# Designing an antibody Fv against ribosomal protein eL31

The surface this binder covers on large ribosomal subunit protein eL31, from Tetrahymena thermophila, combines positive charge with hydrophobic patches. A lysine-rich loop leads into a helix bearing arginines, an isoleucine and a valine, while a neighbouring helix offers an asparagine and a tryptophan.

The target sequence is: MVKQEEKSIDTTVNLHKQCHKISFKKKAPRAIREIVAIAKKTMGTDDVRIDTELNKFIWSNGIRNIPRRVRVRLCKRKNEEEGAQSQFYTLVQHLQVDSYHGLLTEKTKAE

The starting Fv, made of VH and VL, is: VH: QVQLVQSGAEVKKPGASVKVSCKASGYTFTNSIMHWVRQAPGQGLEWMGYILLMVGIIKYNEKFRGKATMTSDTSASTAYMELSSLRSDDTAVYYCARSDYAYLAMDYWGQGTTVTVSS VL: DIVMTQSPSTLSASVGDRVTITCKASQDIDDYLAWYQQKPGKAPKLLISDATTLQSGVPSRFSGSGSGTEFTLTISSLQPDDFATYFCQQEDDLPFTFGQGTKLEIK

In silico complex, binder last:
Amino acid sequence: MVKQEEKSIDTTVNLHKQCHKISFKKKAPRAIREIVAIAKKTMGTDDVRIDTELNKFIWSNGIRNIPRRVRVRLCKRKNEEEGAQSQFYTLVQHLQVDSYHGLLTEKTKAE
Amino acid sequence: QVQLVQSGAEVKKPGASVKVSCKASGYTFTNSIMHWVRQAPGQGLEWMGYILLMVGIIKYNEKFRGKATMTSDTSASTAYMELSSLRSDDTAVYYCARSDYAYLAMDYWGQGTTVTVSS
Amino acid sequence: DIVMTQSPSTLSASVGDRVTITCKASQDIDDYLAWYQQKPGKAPKLLISDATTLQSGVPSRFSGSGSGTEFTLTISSLQPDDFATYFCQQEDDLPFTFGQGTKLEIK
């Protein structure tokens, strides 16, 4: 039996590449949905929550203008809420970086 | 358990102003979009504008620029809309409605605030 | 502004009927369209987002279709609770605009 554990993964999402199918008019909501889809696939949780700072970053230039790339931390945590539907959730946090060059998908240790 | 509760009905004279409140609960207020929509008696719906609460950006339908002023108080999880220089054709029901940061469709609405402008 | 034109303006139907309401956009709005239901004295209720996505808690007899400039809301078997006014709304470009509404009445 495979135990699910809390873990964190840092990765870069290429929003320009991931969102090439999306209308140029409504990019910010679609970018968030793409990030959620990546988090679900990567962390194996149905409950994905976007941190406020990440949401601010994606929406910072309005509905049509999104960043080309974003560095995120996918934080899988036990869901200790009363009446929780899922045992785990993933919090997606913004990682501010100077450059995306050479950054790879990395496991991190949560402190 | 998402809930939007608006302030009560208002009766105003022409030239006055009114400030409608919309208190949100059951979700992270600052991680959402708040819209304002009006409906004149027996008429359809008109989108007045929104606040992107996550970034503090406000966009108005140009029809209501100068008439409506949208603000928020994040510590109180409350959005406001002030209507100035009221005229009789400002008589309507005014709704607040939210959308999630991943969608623009307004999935939760306030109960509406009736503003009546009469002499 | 993008003009949304619904048809018909009023529709009379009986319980059990299949009902269709159409919404035309004055320009291509891709799939950025929502459908709302409104009963007298109540706030609108979201039925469908992104032209086809049924909202949680909405009965499966409701469905949406279309893209580009023409969209359809269908009720497969009309129930008494479905007599209301229906609005489409485009979400493609500011200002967001609603159709004029379709009043669905009992025959």

All structures and binding outcomes here are computed rather than measured. Numbering runs sequentially along each chain, without an antibody scheme. Binder residues are labelled VH or VL, and each step is compared with the parent sequence, the best design so far.

Step 1. VH p.Ile33Arg replaces a CDR-H1 isoleucine that rests against target Trp59. In silico, this substitution should lower affinity sharply. No reliable pose emerges, but a long, charged side chain is plausibly a poor replacement for compact hydrophobic packing against the indole ring. The parent sequence stays.

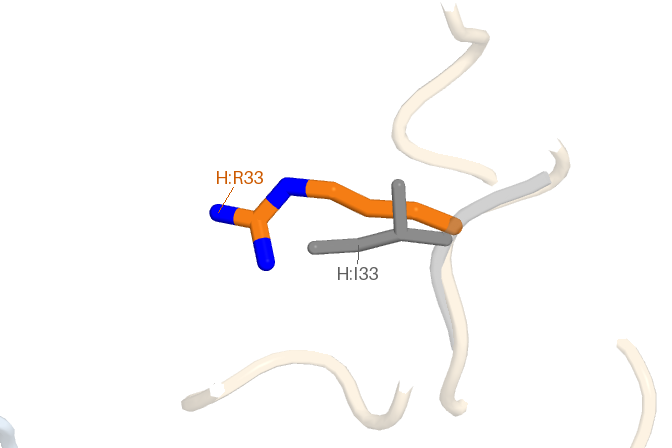
VH p.Ile33Arg, with the old binder overlaid on the new pose, shows the old side chain in gray and the new in orange, while target residues, blue in close-ups, are too distant to draw. In every panel, a dashed line is a polar contact in that particular model; the text follows the consensus of the predictions, so the two can differ.

Step 2. VH p.Tyr103Asn + VL p.Tyr32Phe changes a CDR-H3 tyrosine lying against target Arg33 and a CDR-L1 tyrosine touching target Ser23, Lys26 and Arg30. Predicted affinity is compromised, and the pair is dropped. The new pose is too uncertain to read. Losing the ring against the arginine may be the cost, though the missing VL hydroxyl could contribute.

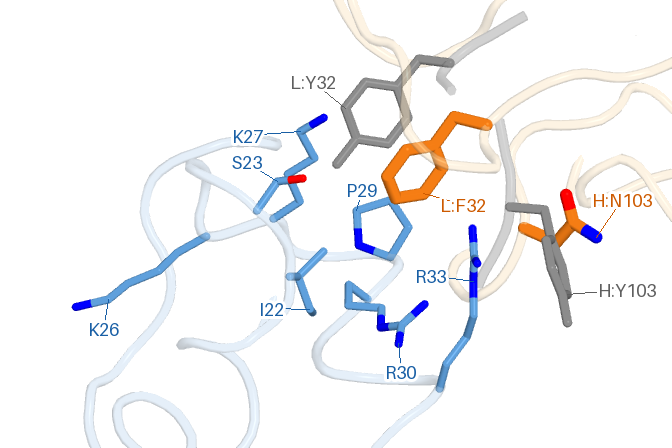
VH p.Tyr103Asn + VL p.Tyr32Phe is shown with target residues including Ser23, Lys26, Arg30 and Arg33.

Step 3. VH p.Val55Phe + VL p.Asp30Trp puts aromatics in place of a CDR-H2 valine touching target Lys56 and Trp59 and a CDR-L1 aspartate grazing target Ser23. The pair seems not to matter for predicted binding and is not kept. The phenylalanine retains the valine's partners and the tryptophan meets target Ser23 and Lys25, but VH Ile33 and VH Leu52 leave target Trp59. The gains and losses may cancel.

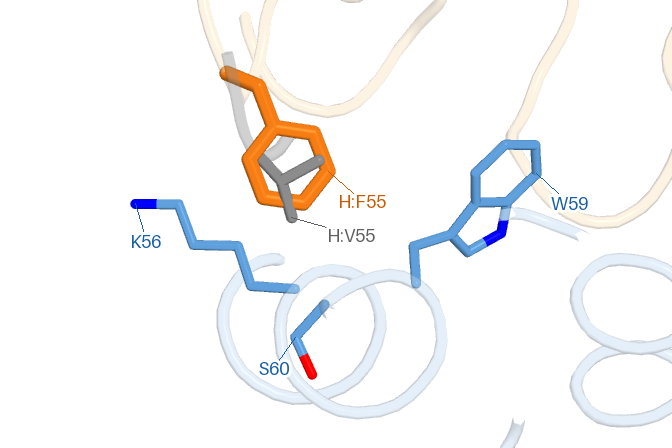
VH p.Val55Phe appears beside target Lys56, Trp59 and Ser60.

Step 4. VH p.Tyr101Ile + VL p.Leu94Phe alters CDR-H3 and CDR-L3. The tyrosine sits against target Ile32, Ile50 and Asn55, and its backbone hydrogen-bonds to target Trp59; the leucine has no lasting contact. If both substitutions are introduced, binding is expected to weaken greatly, so the parent sequence stands. There is no dependable pose. The well-connected tyrosine is the likelier loss, although it is not changed alone.

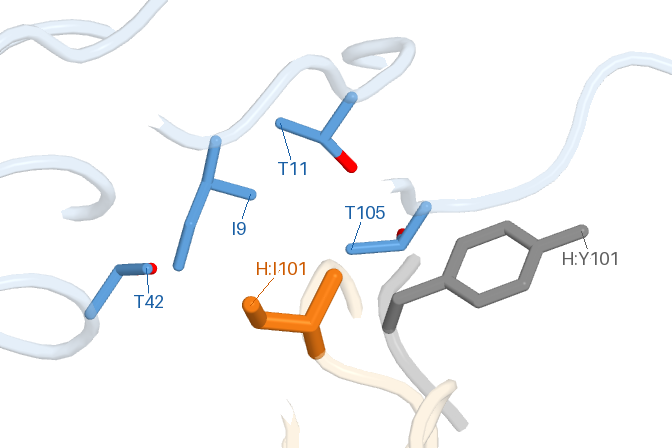
VH p.Tyr101Ile, with the old binder overlaid on the new pose, is drawn with target Ile9, Thr11, Thr42 and Thr105.

Step 5. VH p.Val55Ile + VH p.Ala102Met enlarges the valine beside target Lys56 and Trp59, along with a CDR-H3 alanine that touches target Ile32 and hydrogen-bonds through its backbone to target Arg33. Following these substitutions, the complex shows slightly improved predicted binding, and both enter the parent sequence. The isoleucine keeps the same partners, while the methionine adds packing against target Arg33 and Val36. Elsewhere, CDR-L1 gains hydrogen bonds to the target Lys25 backbone, and VL Asp93 loses its salt bridge to target Arg64. Fuller coverage of the helix by the flexible methionine may explain the gain, but neither substitution is isolated.

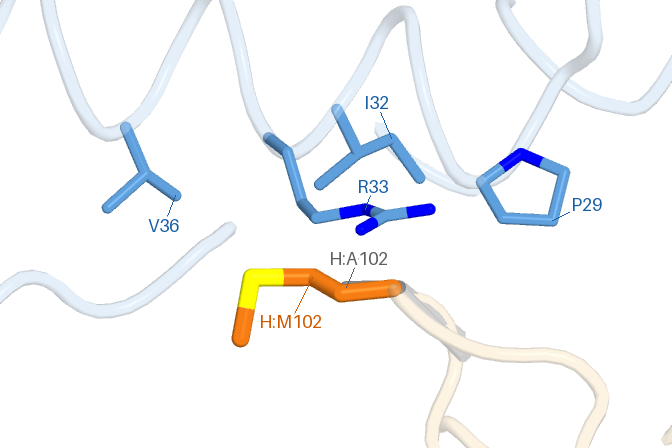
VH p.Ala102Met is shown among target Pro29, Ile32, Arg33 and Val36.

Step 6. VH p.Ile55Val + VL p.Tyr32Phe trims the isoleucine against target Lys56 and Trp59 and removes a tyrosine hydroxyl. That tyrosine now touches target Lys27 and Arg30, hydrogen-bonding to the latter and to the target Lys25 backbone. In silico, the pair should leave affinity about the same, and it is not adopted. The valine keeps its neighbours, and the phenylalanine still packs, though without the hydrogen bonds. The ring may be enough, or the returning salt bridge between VL Asp93 and target Arg64 may compensate.

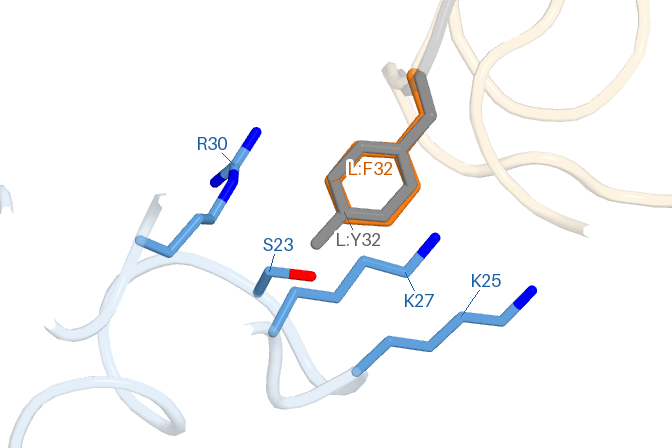
VL p.Tyr32Phe appears with target Ser23, Lys25, Lys27 and Arg30.

Step 7. VH p.Tyr101Ile + VL p.Asp50Gln replaces the tyrosine against target Ile32, Ile50 and Asn55, and a CDR-L2 aspartate salt-bridged to target Arg33. Predicted affinity is severely compromised, and neither substitution is kept. No trustworthy pose is available. Neutral glutamine cannot form the salt bridge, which may compound the loss of the aromatic ring.

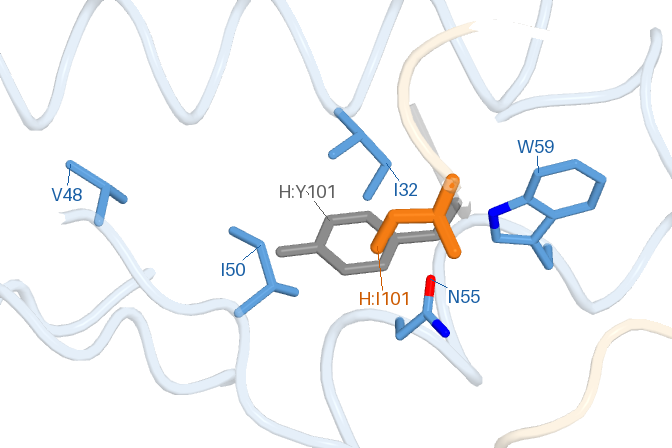
VH p.Tyr101Ile is drawn with target Ile32, Val48, Ile50, Asn55 and Trp59.

Step 8. VH p.Met54Ala shortens a CDR-H2 methionine lying against target Asn55 and Trp59. This seems to help predicted binding, and the variant becomes the parent sequence. The alanine only brushes target Thr52 and Lys56. However, VH Tyr101 leaves target Ile32 and Ile50 to pack against target Trp59, VH Leu104 joins it there, and VH Asn31 reaches target Thr52. Removing bulk may let CDR-H3 settle around the tryptophan.

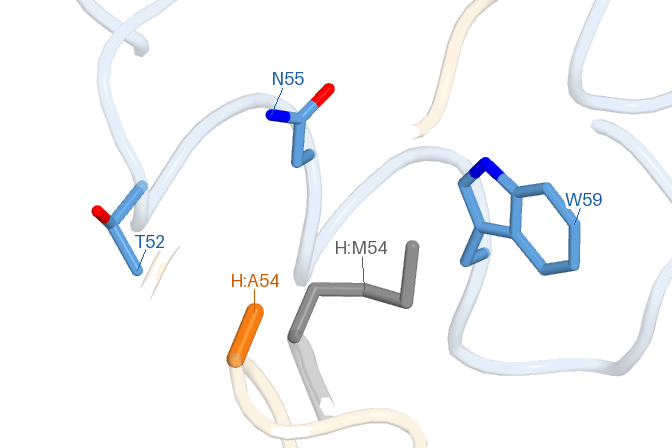
VH p.Met54Ala is shown near target Thr52, Asn55 and Trp59.

Step 9. VH p.Thr30Ser removes a methyl group from a CDR-H1 residue that just reaches target Thr52. If it is introduced, modelled binding will probably weaken, so the parent sequence stays. The serine makes no consistent contact, VH Asn31 leaves target Thr52, and target Trp59 loses its hydrogen bond with VH Tyr101 and its packing with VH Leu104. Any cost therefore looks indirect and may depend on the surrounding sequence.

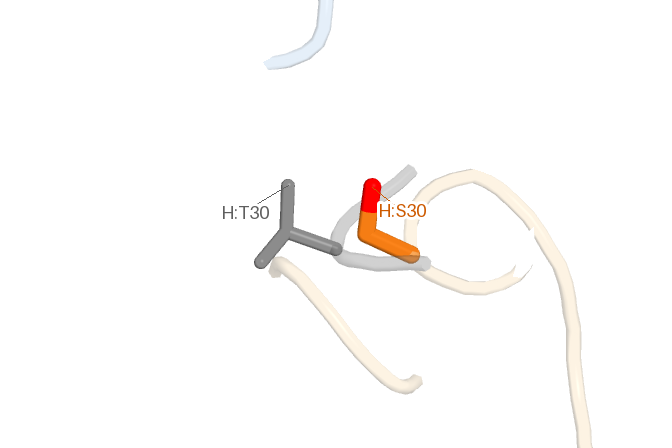
VH p.Thr30Ser is shown with no target residue near enough to draw.

Step 10. VH p.Ala54Tyr + VH p.Tyr101Ile replaces the alanine skimming target Thr52 and Lys56, and the tyrosine now engaging target Asn55 and Trp59. Following this pair, the complex shows impaired predicted binding, and the variant is set aside. The new tyrosine contacts target Asn55 and hydrogen-bonds to target Trp59, while the isoleucine meets target Ile32, Ile50 and Asn55. VH Ile55 and VH Leu104 both lose the tryptophan. Renewed crowding in CDR-H2, the missing CDR-H3 ring, or both could be responsible.

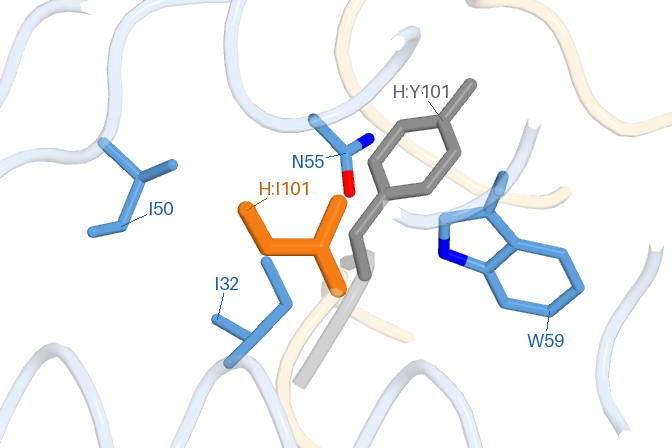
VH p.Tyr101Ile appears among target Ile32, Ile50, Asn55 and Trp59.

Step 11. VL p.Asp92Glu lengthens a CDR-L3 acid that forms salt bridges with target Lys25, Lys27 and Arg64. In silico, this should not appreciably alter affinity, and the aspartate stays. Glutamate preserves those salt bridges, although VH Asn31 loses its hydrogen bonds to the target. Charge appears to matter more than reach among these flexible basic side chains.

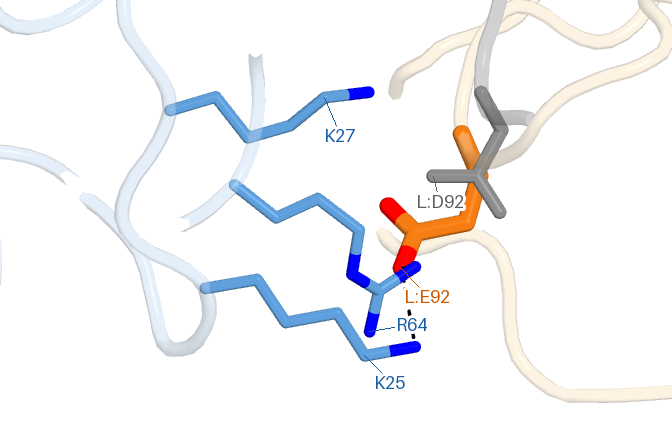
VL p.Asp92Glu is drawn with target Lys25, Lys27 and Arg64.

Step 12. VL p.Asp93Glu extends the adjacent acid, which pairs with target Arg64. Predicted affinity is essentially unaltered, and the parent sequence is retained. The salt bridge survives, while VH Asn31 again loses its hydrogen bonds. The arginine presumably adapts to either length of acid.

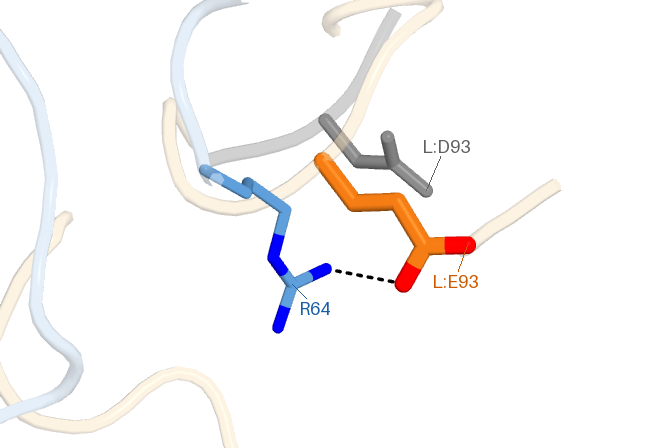
VL p.Asp93Glu is shown beside target Arg64.

Step 13. VL p.Tyr32Phe + VL p.Glu91Met changes the tyrosine engaging target Lys25, Lys27 and Arg30, and a CDR-L3 glutamate whose backbone hydrogen-bonds to target Lys27. The pair seems to make little difference to predicted binding and is not carried forward. The phenylalanine lies against target Lys27, Pro29 and Arg33, and the methionine scarcely reaches target Ile63. New salt bridges, from VL Asp30 to target Arg30 and from VL Asp31 to target Arg33, may offset the lost hydrogen bonds.

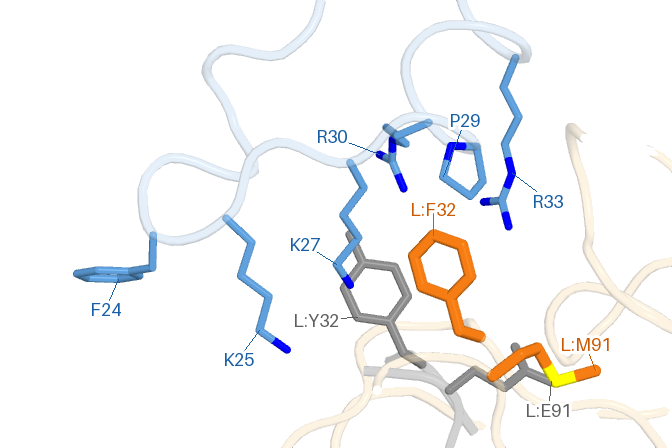
VL p.Tyr32Phe + VL p.Glu91Met appears with target Phe24, Lys25, Lys27, Pro29, Arg30 and Arg33.

Step 14. VH p.Thr30Ser + VH p.Ile55Val shrinks the threonine grazing target Thr52 and the isoleucine against target Lys56 and Trp59. If both are introduced, binding is predicted to improve, and they join the parent sequence. The serine still grazes target Thr52, the valine keeps only target Trp59, and VL Asp30 stops packing against target Lys25. These contacts do not explain the gain. Since the serine alone is probably unfavorable, its effect seems to depend on the accompanying substitution.

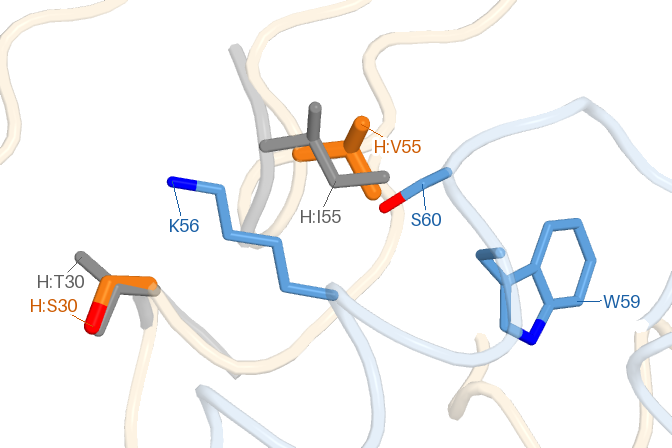
VH p.Thr30Ser + VH p.Ile55Val is drawn with target Lys56, Trp59 and Ser60.

The best design overall comes from step 14: VH: QVQLVQSGAEVKKPGASVKVSCKASGYTFSNSIMHWVRQAPGQGLEWMGYILLAVGIIKYNEKFRGKATMTSDTSASTAYMELSSLRSDDTAVYYCARSDYMYLAMDYWGQGTTVTVSS VL: DIVMTQSPSTLSASVGDRVTITCKASQDIDDYLAWYQQKPGKAPKLLISDATTLQSGVPSRFSGSGSGTEFTLTISSLQPDDFATYFCQQEDDLPFTFGQGTKLEIK

It differs from the start by VH p.Thr30Ser + VH p.Met54Ala + VH p.Ala102Met, with VH Val55 restored and VL unchanged. Its predicted binding is far better than that of the starting design, and its modelled interface is moderately confident.

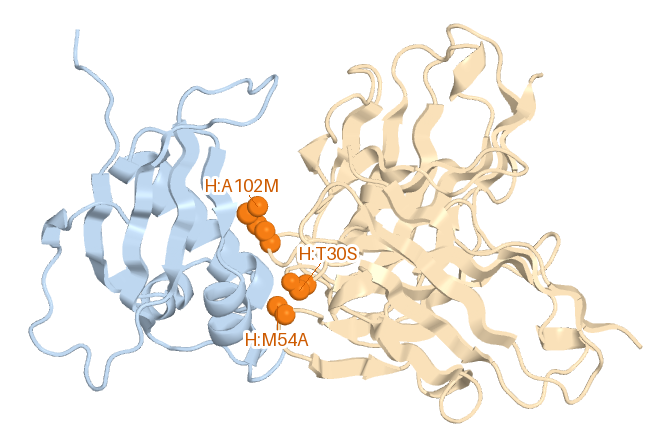
The whole final complex shows the target in pale blue, the binder in pale orange, and side chains that differ from the start as orange spheres.

For this target, the predictions favor hydrophobic packing around target Trp59, supplied by VH Ile33, Leu52, Val55, Tyr101 and Leu104, with a small residue at VH position 54. VH Asn31 adds hydrogen bonds to target Asn55 and the target Ile50 backbone. On the other helix, the long, nonpolar VH Met102 covers target Ile32, Arg33 and Val36, and the aromatic VH Tyr103 lies against that arginine.

The favored design meets the target's positive charge with acids: VL Asp30, Asp31, Asp50, Asp92 and Asp93. Glutamate is tolerated at either of the last two, and phenylalanine appears acceptable at VL position 32 in some combinations. Serine at VH position 30 is favored only alongside VH Val55.

The predictions argue against arginine at VH position 33 and bulk at VH position 54. They also caution against replacing VH Tyr101, VH Tyr103 or VL Asp50, although that evidence comes entirely from paired substitutions.